The target is an archaeal DUF1805 domain-containing protein, possibly just one domain of it, and the binder is an antibody Fv.

Target sequence: MQIEMIGIQGKKALGVVIELGKAPIVLIRADLGFIMCGFLDISVANNIGETCAKVRGVASLDEILEKKVVEVSEEAMKLGVRQGMSGKEALLRMFR

Starting Fv: VH: QVQLVQSGAEVKKPGSSVKVSCKASGYTFTDYFIHWVRQAPGQGLEWIGWIIPANGATEYNEKFKGKATITADESTNTAYMELSSLRSEDTAVYYCAREDPEQLFDYWGQGTLVTVSS VL: DIQMTQSPSTLSASVGDRVTITCRSSQSLTDSNGNNWLEWYQQKPGKAPKLLIYKASNLASGVPARFSGSGSGTEFTLTISSLQPDDFATYYCFQYWSGRLTFGQGTKVEVK

The predicted pose of the binder on its target:
């Protein structure tokens, strides 16, 4: 298990990597929401009002920042997060 | 009502820098993002970058990385764009525009002409 | 980056004409919810662009009903049902699918 603070443009986010059997859980949490690997279920997130976005095909925190967002929760859309953004662009919209 | 009022036209020499301001009024400045867009004479529109005034986050068109620096001052409700190492091809009208999540550029500044000539 | 191509580049028309402008993107601008992340702007000489249509088909506040937008995926259309004197201008499409924003090259609508 890996937990680290990620610095980006003077902001701090929490990065987490949890090794599972076949693929890791990888996520980055900012002040207002989080970006997560393909294990994220956006319909569940929308039901509980979470602010989040999904990227696929990631095994590291750097890959979340580089890869494109494939799904976005309704609350994250209100922050201007959209499908097709890099994880970095989406994450930057999630800070206070 | 919502307004974005930009600083006046600038005439600059090659190699110098310029800082264009965009003062917002009529809304909560930190609730919206500010974009900068340019238009060279007789040309189309070109996106430069954006800032989130609430937290200072920025993103740039790759073409303008190292050329443009976007900042915001929450205490004066003002966004800024500084252009460095000016060249004649930087001659353009520069616009600021407000991002709404649904209607991206719903309000625009009046534009600032920056002319770069020797 | 997503390339946006407008056609025609210039269009000559008379008051009362139906005007159609097409915008094509290098990749789909339709998300999994069916939203189309494309806008249409009007610009007159010496003025800032003015938003006409957002999400491809929604009329912006204060814009006359003669303006309409349609399309999805990679092809979008702006229509002016009956051209008015105030409508002679340059029109731009704009994608905001990604955080790296791009405009079409513009379509100038001129007096015939």
């Amino acid at each position: 298990m890996q937990i680290e603070m990620i610095g980006i443009q003077g902001k701090k986010a929490l990065g987490v990597v949890i090794e599972l059997g076949k693929a890791p859980i990888v996520l980055i949490r900012a002040d207002l929401g989080f970006i997560m690997c393909g294990f994220l279920d956006i319909s569940v997130a929308n039901n509980i009002g979470e602010t989040c976005a999904k990227v696929r095909g990631v095994a590291s925190l750097d890959e979340i920042l580089e890869k494109k967002v494939v799904e976005v929760s309704e609350e994250a859309m209100k922050l201007g997060v959209r499908q097709g953004m890099s994880g970095k662009e989406a994450l930057l919209r999630m800070f206070r | 009502q919502v307004q974005l009022v930009q600083s006046g036209a600038e005439v600059k020499k090659p190699g110098s820098s310029v800082k264009v301001s965009c003062k917002a009024s009529g809304y909560t400045f930190t609730d919206y993002f500010i974009h900068w867009v340019r238009q060279a004479p007789g040309q189309g529109l070109e996106w430069i970058g954006w800032i989130i005034p609430a937290n200072g986050a920025t993103e740039y068109n790759e073409k303008f990385k190292g050329k443009a620096t976007i900042t915001a001052d929450e205490s004066t409700n003002t966004a800024y764009m500084e252009l460095s190492s000016l060249r004649s091809e930087d001659t353009a009208v520069y616009y600021c525009a407000r991002e709404d999540p649904e209607q991206l550029f719903d309000y625009w500044g009046q534009g600032t002409l920056v002319t770069v000539s020797s | 980056d997503i390339q946006m191509t407008q056609s025609p580049s210039t269009l000559s028309a008379s008051v009362g004409d139906r005007v159609t402008i097409t915008c094509r993107s290098s990749q789909s601008l339709t998300d999994s919810n069916g939203n189309n992340w494309l806008e249409w702007y009007q610009q007159k000489p010496g003025k800032a662009p003015k938003l006409l249509i957002y999400k491809a088909s929604n009329l912006a506040s204060g814009v006359p009903a003669r303006f309409s937008g349609s399309g999805s995926g990679t092809e979008f259309t702006l229509t002016i049902s009956s051209l008015q004197p105030d409508d002679f201008a340059t029109y731009y499409c704009f994608q905001y699918w990604s955080g790296r924003l791009t405009f079409g090259q513009g379509t100038k609508v001129e007096v015939k």

The site lies mostly toward the target's C-terminus. It takes in the loop from Arg82 to Met85, helical residues including Lys78, Glu89, Leu92 and Arg93, and the terminal Phe95 and Arg96, along with Gln9 and Lys11. Numbering is sequential along each chain, not by an antibody scheme, and residues given without a heavy-chain or light-chain label are the target's. All structures and outcomes here are computed predictions, plausible but untested by experiment. Each trial is compared with the parent sequence, the best design up to that point.

The first trial is light-chain Y96H, in CDR-L3, where the tyrosine's backbone hydrogen-bonds to Arg82. The edit is predicted to make the Fv bind far worse. The model no longer places it with confidence. Histidine has the same backbone, so the larger ring may matter for supporting the loop.

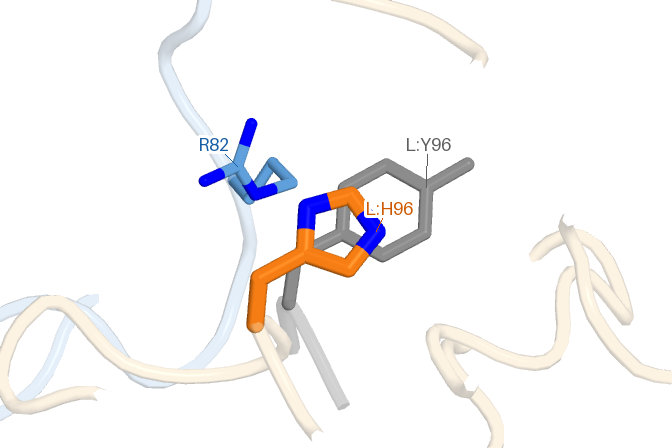
Light-chain Y96H beside Arg82, with the old side chain gray, the new one orange and target residues blue. Here and below, any dashes link polar atoms that lie close in one sampled model; the text counts only contacts that most of the models share.

Next comes heavy-chain F33W with light-chain G99K. The CDR-H1 phenylalanine rests against Arg93, and the CDR-L3 glycine grazes Met85 and Glu89. Together they greatly weaken predicted binding. No reliable pose emerges. Both add bulk, so crowding is plausible at either position.

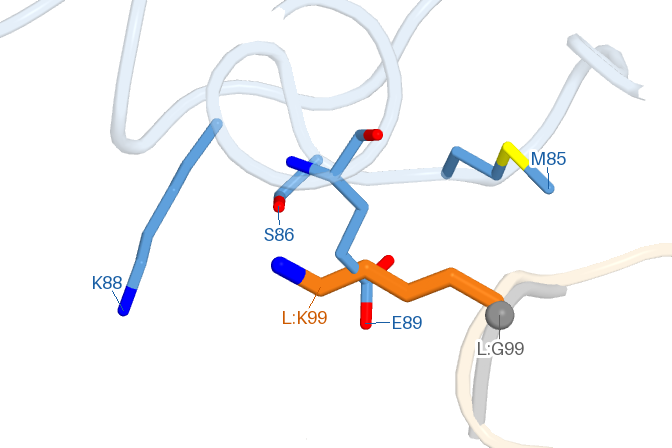
Light-chain G99K, overlaid on the parent's pose, near Met85, Lys88 and Glu89.

Heavy-chain L104N alters a CDR-H3 leucine with no consistent target contact. The variant's modelled interaction is much weaker than the parent's, and its placement is uncertain. Contacts don't explain this, though the leucine may provide hydrophobic packing within the Fv that asparagine cannot.

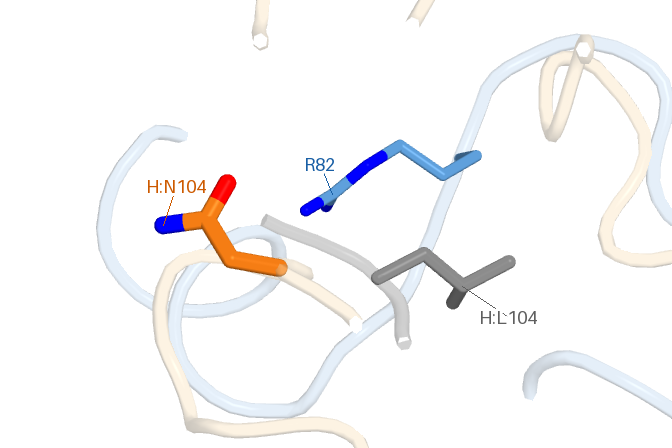
Heavy-chain L104N, shown with Arg82.

Heavy-chain A57V is tried with light-chain W97F. The CDR-H2 alanine lies against Leu92, and the CDR-L3 tryptophan covers Gln83 and Gly84. This Fv is predicted to bind far better, and becomes the parent sequence. Valine reaches Lys11 as well as Leu92, while phenylalanine keeps the tryptophan's partners. Heavy-chain Asn55 gains contact with Arg96 but loses its hydrogen bond to the Leu92 backbone, and heavy-chain Trp50 and Ile52 ease away from Leu92 and Arg93. Valine may fill a nonpolar gap, or the smaller ring may fit better, but the credit cannot be divided.

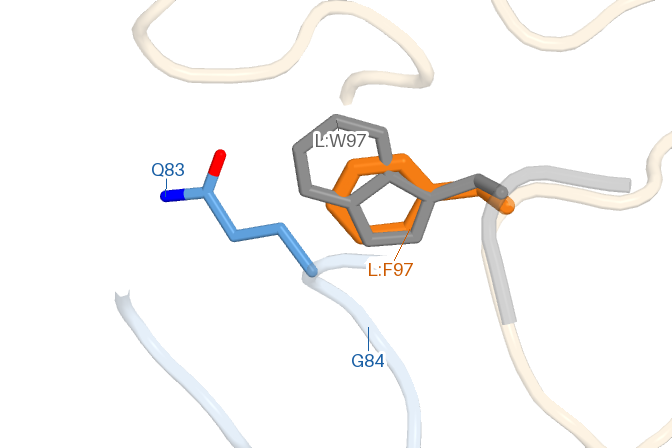
Light-chain W97F beside Gln83 and Gly84.

Heavy-chain V57S then replaces that valine, which sits against Lys11 and Leu92, while light-chain N33V replaces a CDR-L1 asparagine that brushes Met77. The effect on computed binding is a steep drop. The complex has no dependable arrangement. Serine probably suits the nonpolar patch poorly, although the light-chain edit could also be responsible.

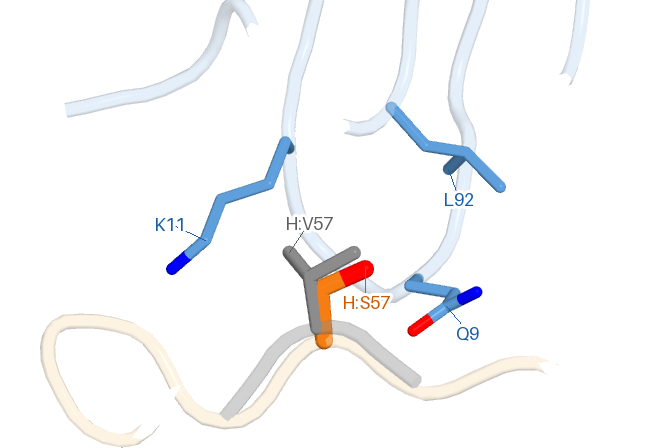
Heavy-chain V57S, overlaid on the parent's pose, with Gln9, Lys11 and Leu92.

In light-chain S32V/S98T, the CDR-L1 serine hydrogen-bonds to Gln83 through both backbone and side chain, and the CDR-L3 serine lightly touches Arg82, Gly84 and Met85. The predicted interaction loses strength against the parent. Threonine settles against Gly84, but valine keeps only the backbone bond to Gln83. The missing hydroxyl is a likely cost.

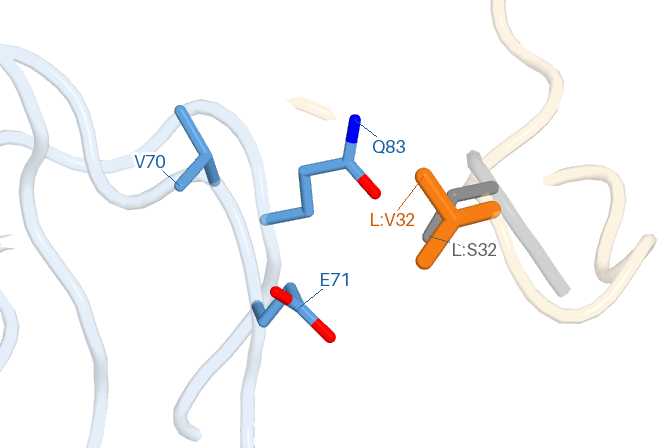
Light-chain S32V near Val70, Glu71 and Gln83.

Heavy-chain E59K is paired with light-chain R100K. The CDR-H2 glutamate sits close to the like-charged Glu89, which the CDR-L3 arginine just reaches. The pair is expected to make the Fv bind much worse. The heavy-chain lysine does form a salt bridge with Glu89, while the light-chain lysine has no stable contact. Light-chain Tyr96 moves from Arg82 to Met85 and Arg93, light-chain Phe97 leaves Gly84, and the backbone of heavy-chain Pro101 bonds to Arg82. Disturbance of CDR-L3 may outweigh the new charge pair.

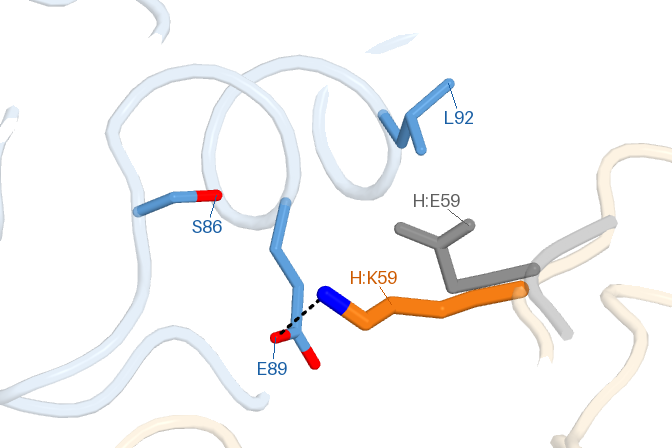
Heavy-chain E59K with Ser86, Glu89 and Leu92.

Light-chain W37E/Y96Q replaces aromatic residues in CDR-L1 and CDR-L3 that both lean on Arg82, the tyrosine also bonding to it through its backbone. The edits weaken modelled binding. Both new side chains only skim Arg82. An aromatic face seems to serve this arginine better than a nearby acid that fails to pair with it.

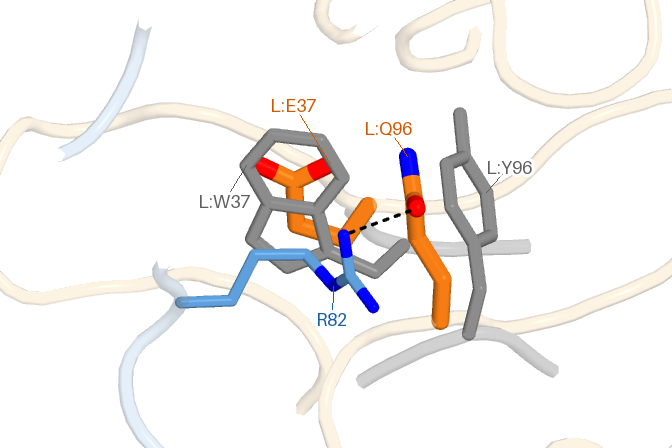
Light-chain W37E/Y96Q around Arg82.

Heavy-chain G56H comes with light-chain S98H. The CDR-H2 glycine is at the edge of Gln9, and the serine lies loosely along Arg82, Gly84 and Met85. The computed interaction falls far below the parent's. The histidines make only glancing contact, with Gln9 and Gly84 respectively, and light-chain Phe97 loses its hold on Gly84. The added rings may distort their loops.

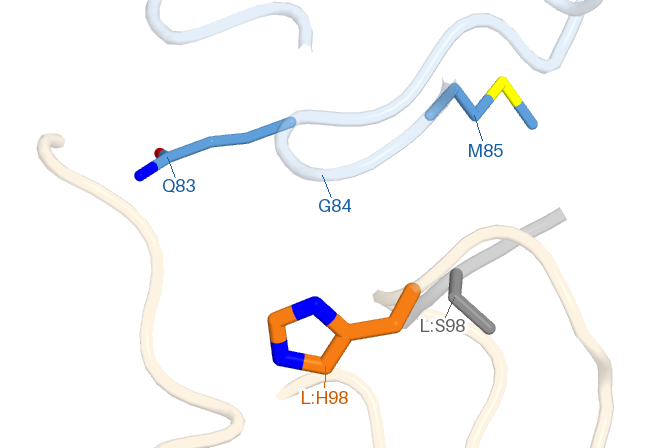
Light-chain S98H beside Gln83, Gly84 and Met85.

Heavy-chain F33L/P101R changes the phenylalanine on Arg93 and a CDR-H3 proline that rests on Lys78. The Fv is predicted to bind about as well as before, and the parent sequence stays. Leucine makes little contact with Arg93, while arginine still lies against Lys78. The backbone of light-chain Gly99 gains a hydrogen bond to Glu89, and that of heavy-chain Asn55 loses its bond to Lys11. These shifts may cancel.

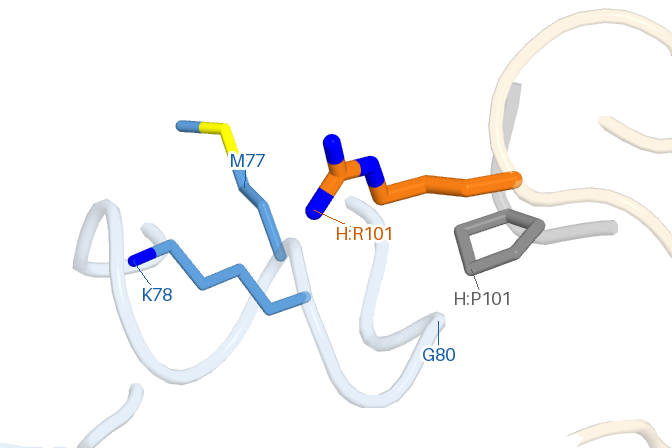
Heavy-chain P101R with Met77, Lys78 and Gly80.

Heavy-chain P101M changes the same proline on Lys78, alongside light-chain Q27Y, at a CDR-L1 glutamine that hydrogen-bonds to Lys68. What they do to predicted binding is weaken it severely. Methionine maintains the Lys78 contact, but tyrosine finds no lasting partner. Since the proline was replaceable in the arginine variant, the lost Lys68 bond is a reasonable suspect, though unproven.

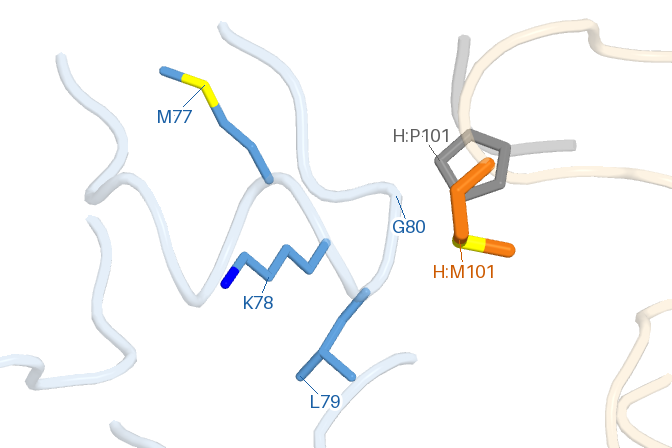
Heavy-chain P101M with Met77, Lys78, Leu79 and Gly80.

Light-chain S32L/W37Y edits the serine bonded to Gln83 and the tryptophan against Arg82. The variant's modelled interaction is far weaker. Tyrosine still meets Arg82, but leucine, like valine earlier, retains only the backbone bond to Gln83. That again points to the serine hydroxyl, with the smaller aromatic ring perhaps adding to the loss.

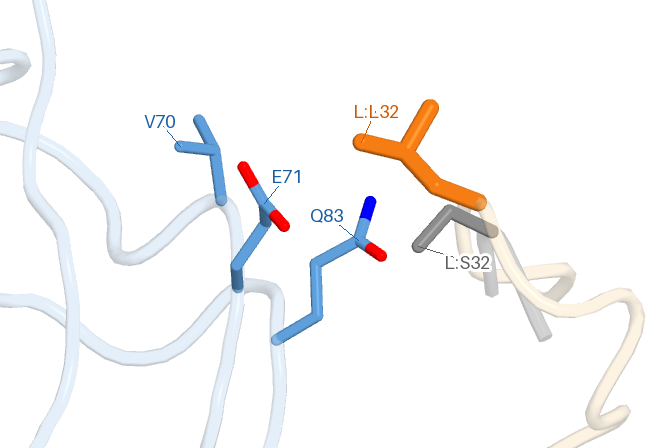
Light-chain S32L near Val70, Glu71 and Gln83.

Light-chain D31K/F97M replaces a CDR-L1 aspartate in contact with Gln83 and the phenylalanine over Gln83 and Gly84. The Fv is expected to bind far worse, and the model cannot settle on a pose. A positive charge near Arg82 could be unfavorable, as could trading a flat ring for a flexible chain.

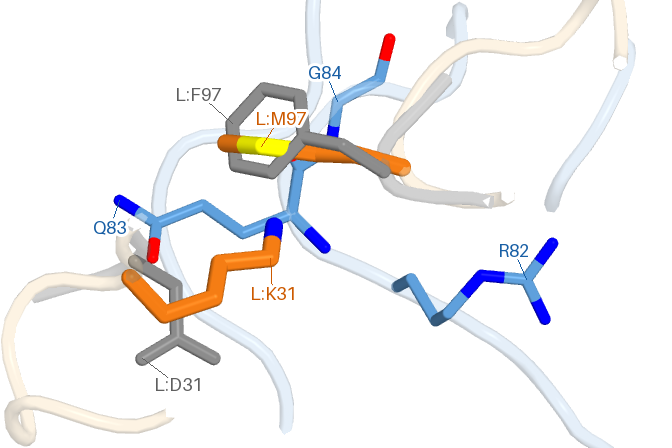
Light-chain D31K/F97M, overlaid on the parent's pose, with Arg82, Gln83 and Gly84.

Heavy-chain G56P, on its own, changes the glycine at the edge of Gln9. It sharply reduces computed binding and leaves the docking uncertain. Proline restricts the backbone, so it probably disrupts the turn that presents heavy-chain Asn55 and Val57. The histidine variant also fits a need for glycine here.

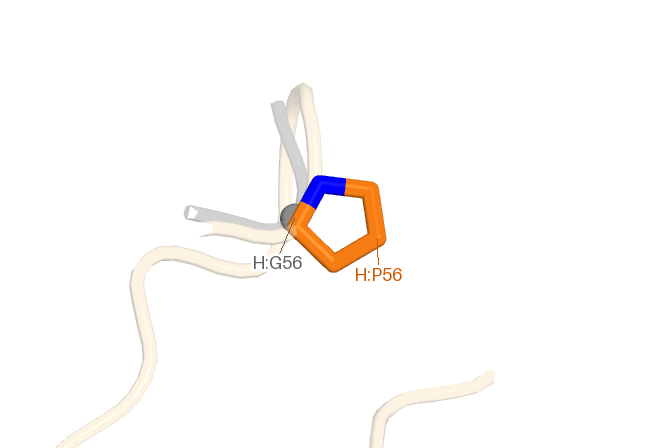
Heavy-chain G56P, with no target residue close enough to be drawn.

Heavy-chain W50Y replaces a CDR-H2 tryptophan that now only brushes Leu92 and Arg93. The predicted interaction loses a great deal of strength. Tyrosine actually makes firmer contact with Arg93, so the contacts offer little explanation. The larger indole may support the neighboring loops.

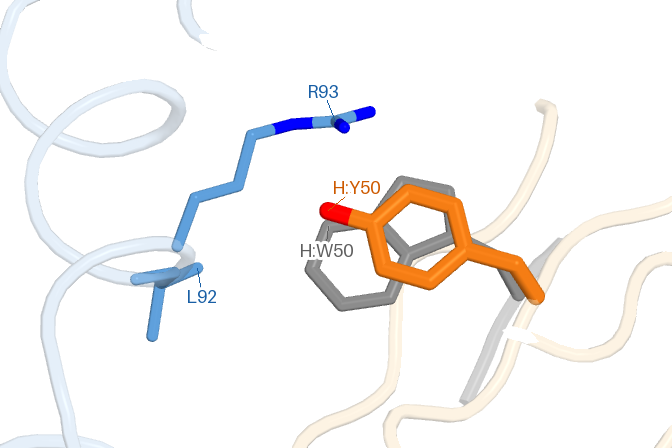
Heavy-chain W50Y beside Leu92 and Arg93.

Light-chain S98Q isolates the serine lying along Arg82, Gly84 and Met85. It makes the Fv bind much worse in the model, with no trustworthy pose. The variants carrying threonine and histidine here also fell short, which suggests little room for a larger side chain.

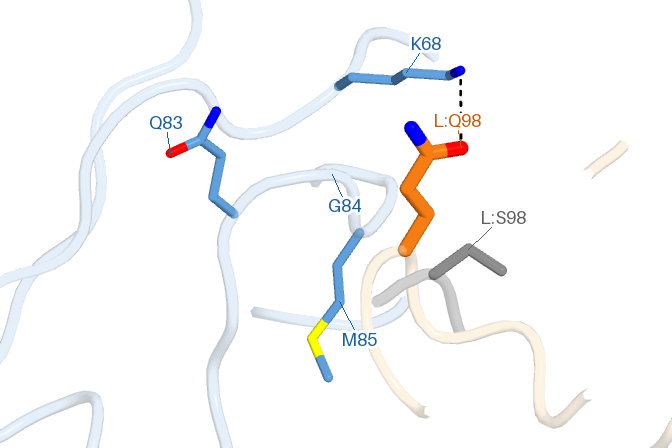
Light-chain S98Q with Lys68, Gln83, Gly84 and Met85.

Light-chain R100Q/L101Y changes CDR-L3 residues in faint contact with Glu89 and Arg82, respectively. The edits strengthen predicted binding, and both enter the parent sequence. Glutamine stays at the fringe of Glu89, while tyrosine hydrogen-bonds to Arg93. Light-chain Phe97 adds a backbone-to-backbone bond with Gly84, and the backbone of heavy-chain Pro101 bonds to Arg82 as light-chain Tyr96 lets go. That exchange at Arg82 also occurred with heavy-chain E59K and light-chain R100K, so the tyrosine's bond and the closer hold on Gly84 are likelier explanations. Neither edit is tested alone.

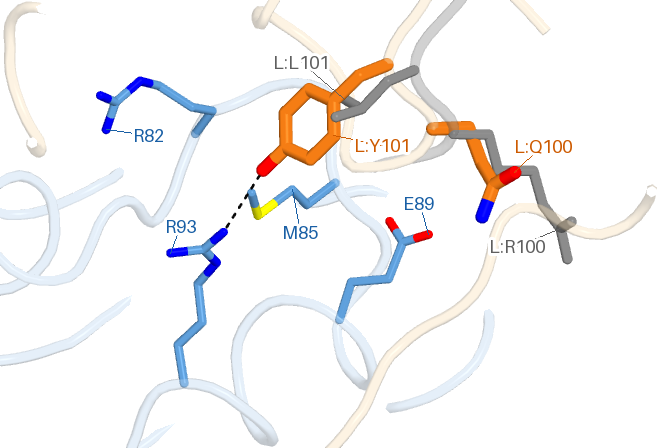
Light-chain R100Q/L101Y with Arg82, Met85, Glu89 and Arg93.

Heavy-chain I52M replaces a CDR-H2 isoleucine in marginal contact with Leu92 and Arg93. The modelled interaction gains strength, and the edit is kept. Methionine has no persistent target contact, but heavy-chain Trp50 returns to Leu92, while heavy-chain Asn55 loses a hydrogen bond to the Arg96 backbone. The benefit looks indirect, perhaps because an unbranched side chain lets the tryptophan settle.

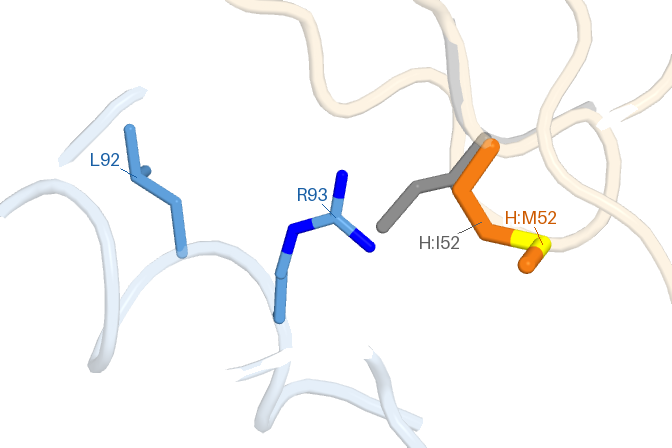
Heavy-chain I52M near Leu92 and Arg93.

The best design overall carries heavy-chain I52M/A57V and light-chain W97F/R100Q/L101Y. It is predicted to bind far better than the starting Fv, with a confidently modelled interface.

Final Fv: VH: QVQLVQSGAEVKKPGSSVKVSCKASGYTFTDYFIHWVRQAPGQGLEWIGWIMPANGVTEYNEKFKGKATITADESTNTAYMELSSLRSEDTAVYYCAREDPEQLFDYWGQGTLVTVSS VL: DIQMTQSPSTLSASVGDRVTITCRSSQSLTDSNGNNWLEWYQQKPGKAPKLLIYKASNLASGVPARFSGSGSGTEFTLTISSLQPDDFATYYCFQYFSGQYTFGQGTKVEVK

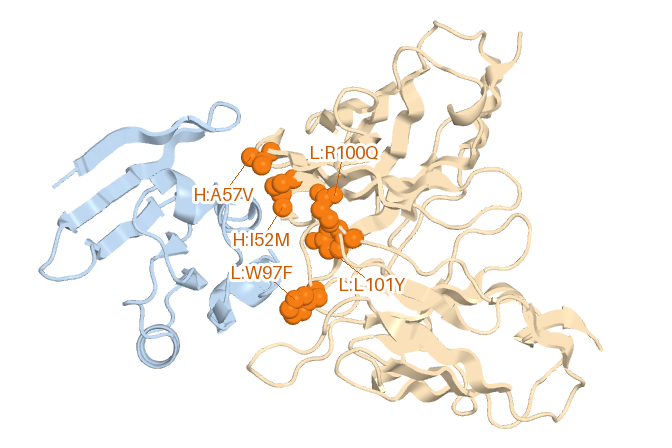
The whole final complex, with the target pale blue, the binder pale orange and side chains that differ from the start as orange spheres.

The predictions favor a binder that surrounds Arg93 with aromatic and polar partners: heavy-chain Phe33 and Trp50 for packing, heavy-chain Glu99 for a salt bridge and light-chain Tyr101 for a hydrogen bond. Beside it, Leu92 and Lys11 suit a compact hydrophobic residue such as heavy-chain Val57, with heavy-chain Asn55 and Thr58 bonding to Lys11, Phe95 and Gln9. On the target's loop, the preference is for aromatic faces, light-chain Trp37 against Arg82 and light-chain Phe97 over Gln83 and Gly84, with a small hydroxyl at light-chain Ser32 for Gln83.

The predictions also favor keeping heavy-chain Gly56, Trp50 and Leu104 and light-chain Tyr96 and Ser98, although their direct contacts are modest or absent. They argue against extra bulk at light-chain position 98, proline in the CDR-H2 turn and hydrophobic replacements for light-chain Ser32. Charge matching alone is a poor guide, since the variants placing a lysine by Glu89 or a glutamate by Arg82 both lose predicted affinity, each in company with another edit.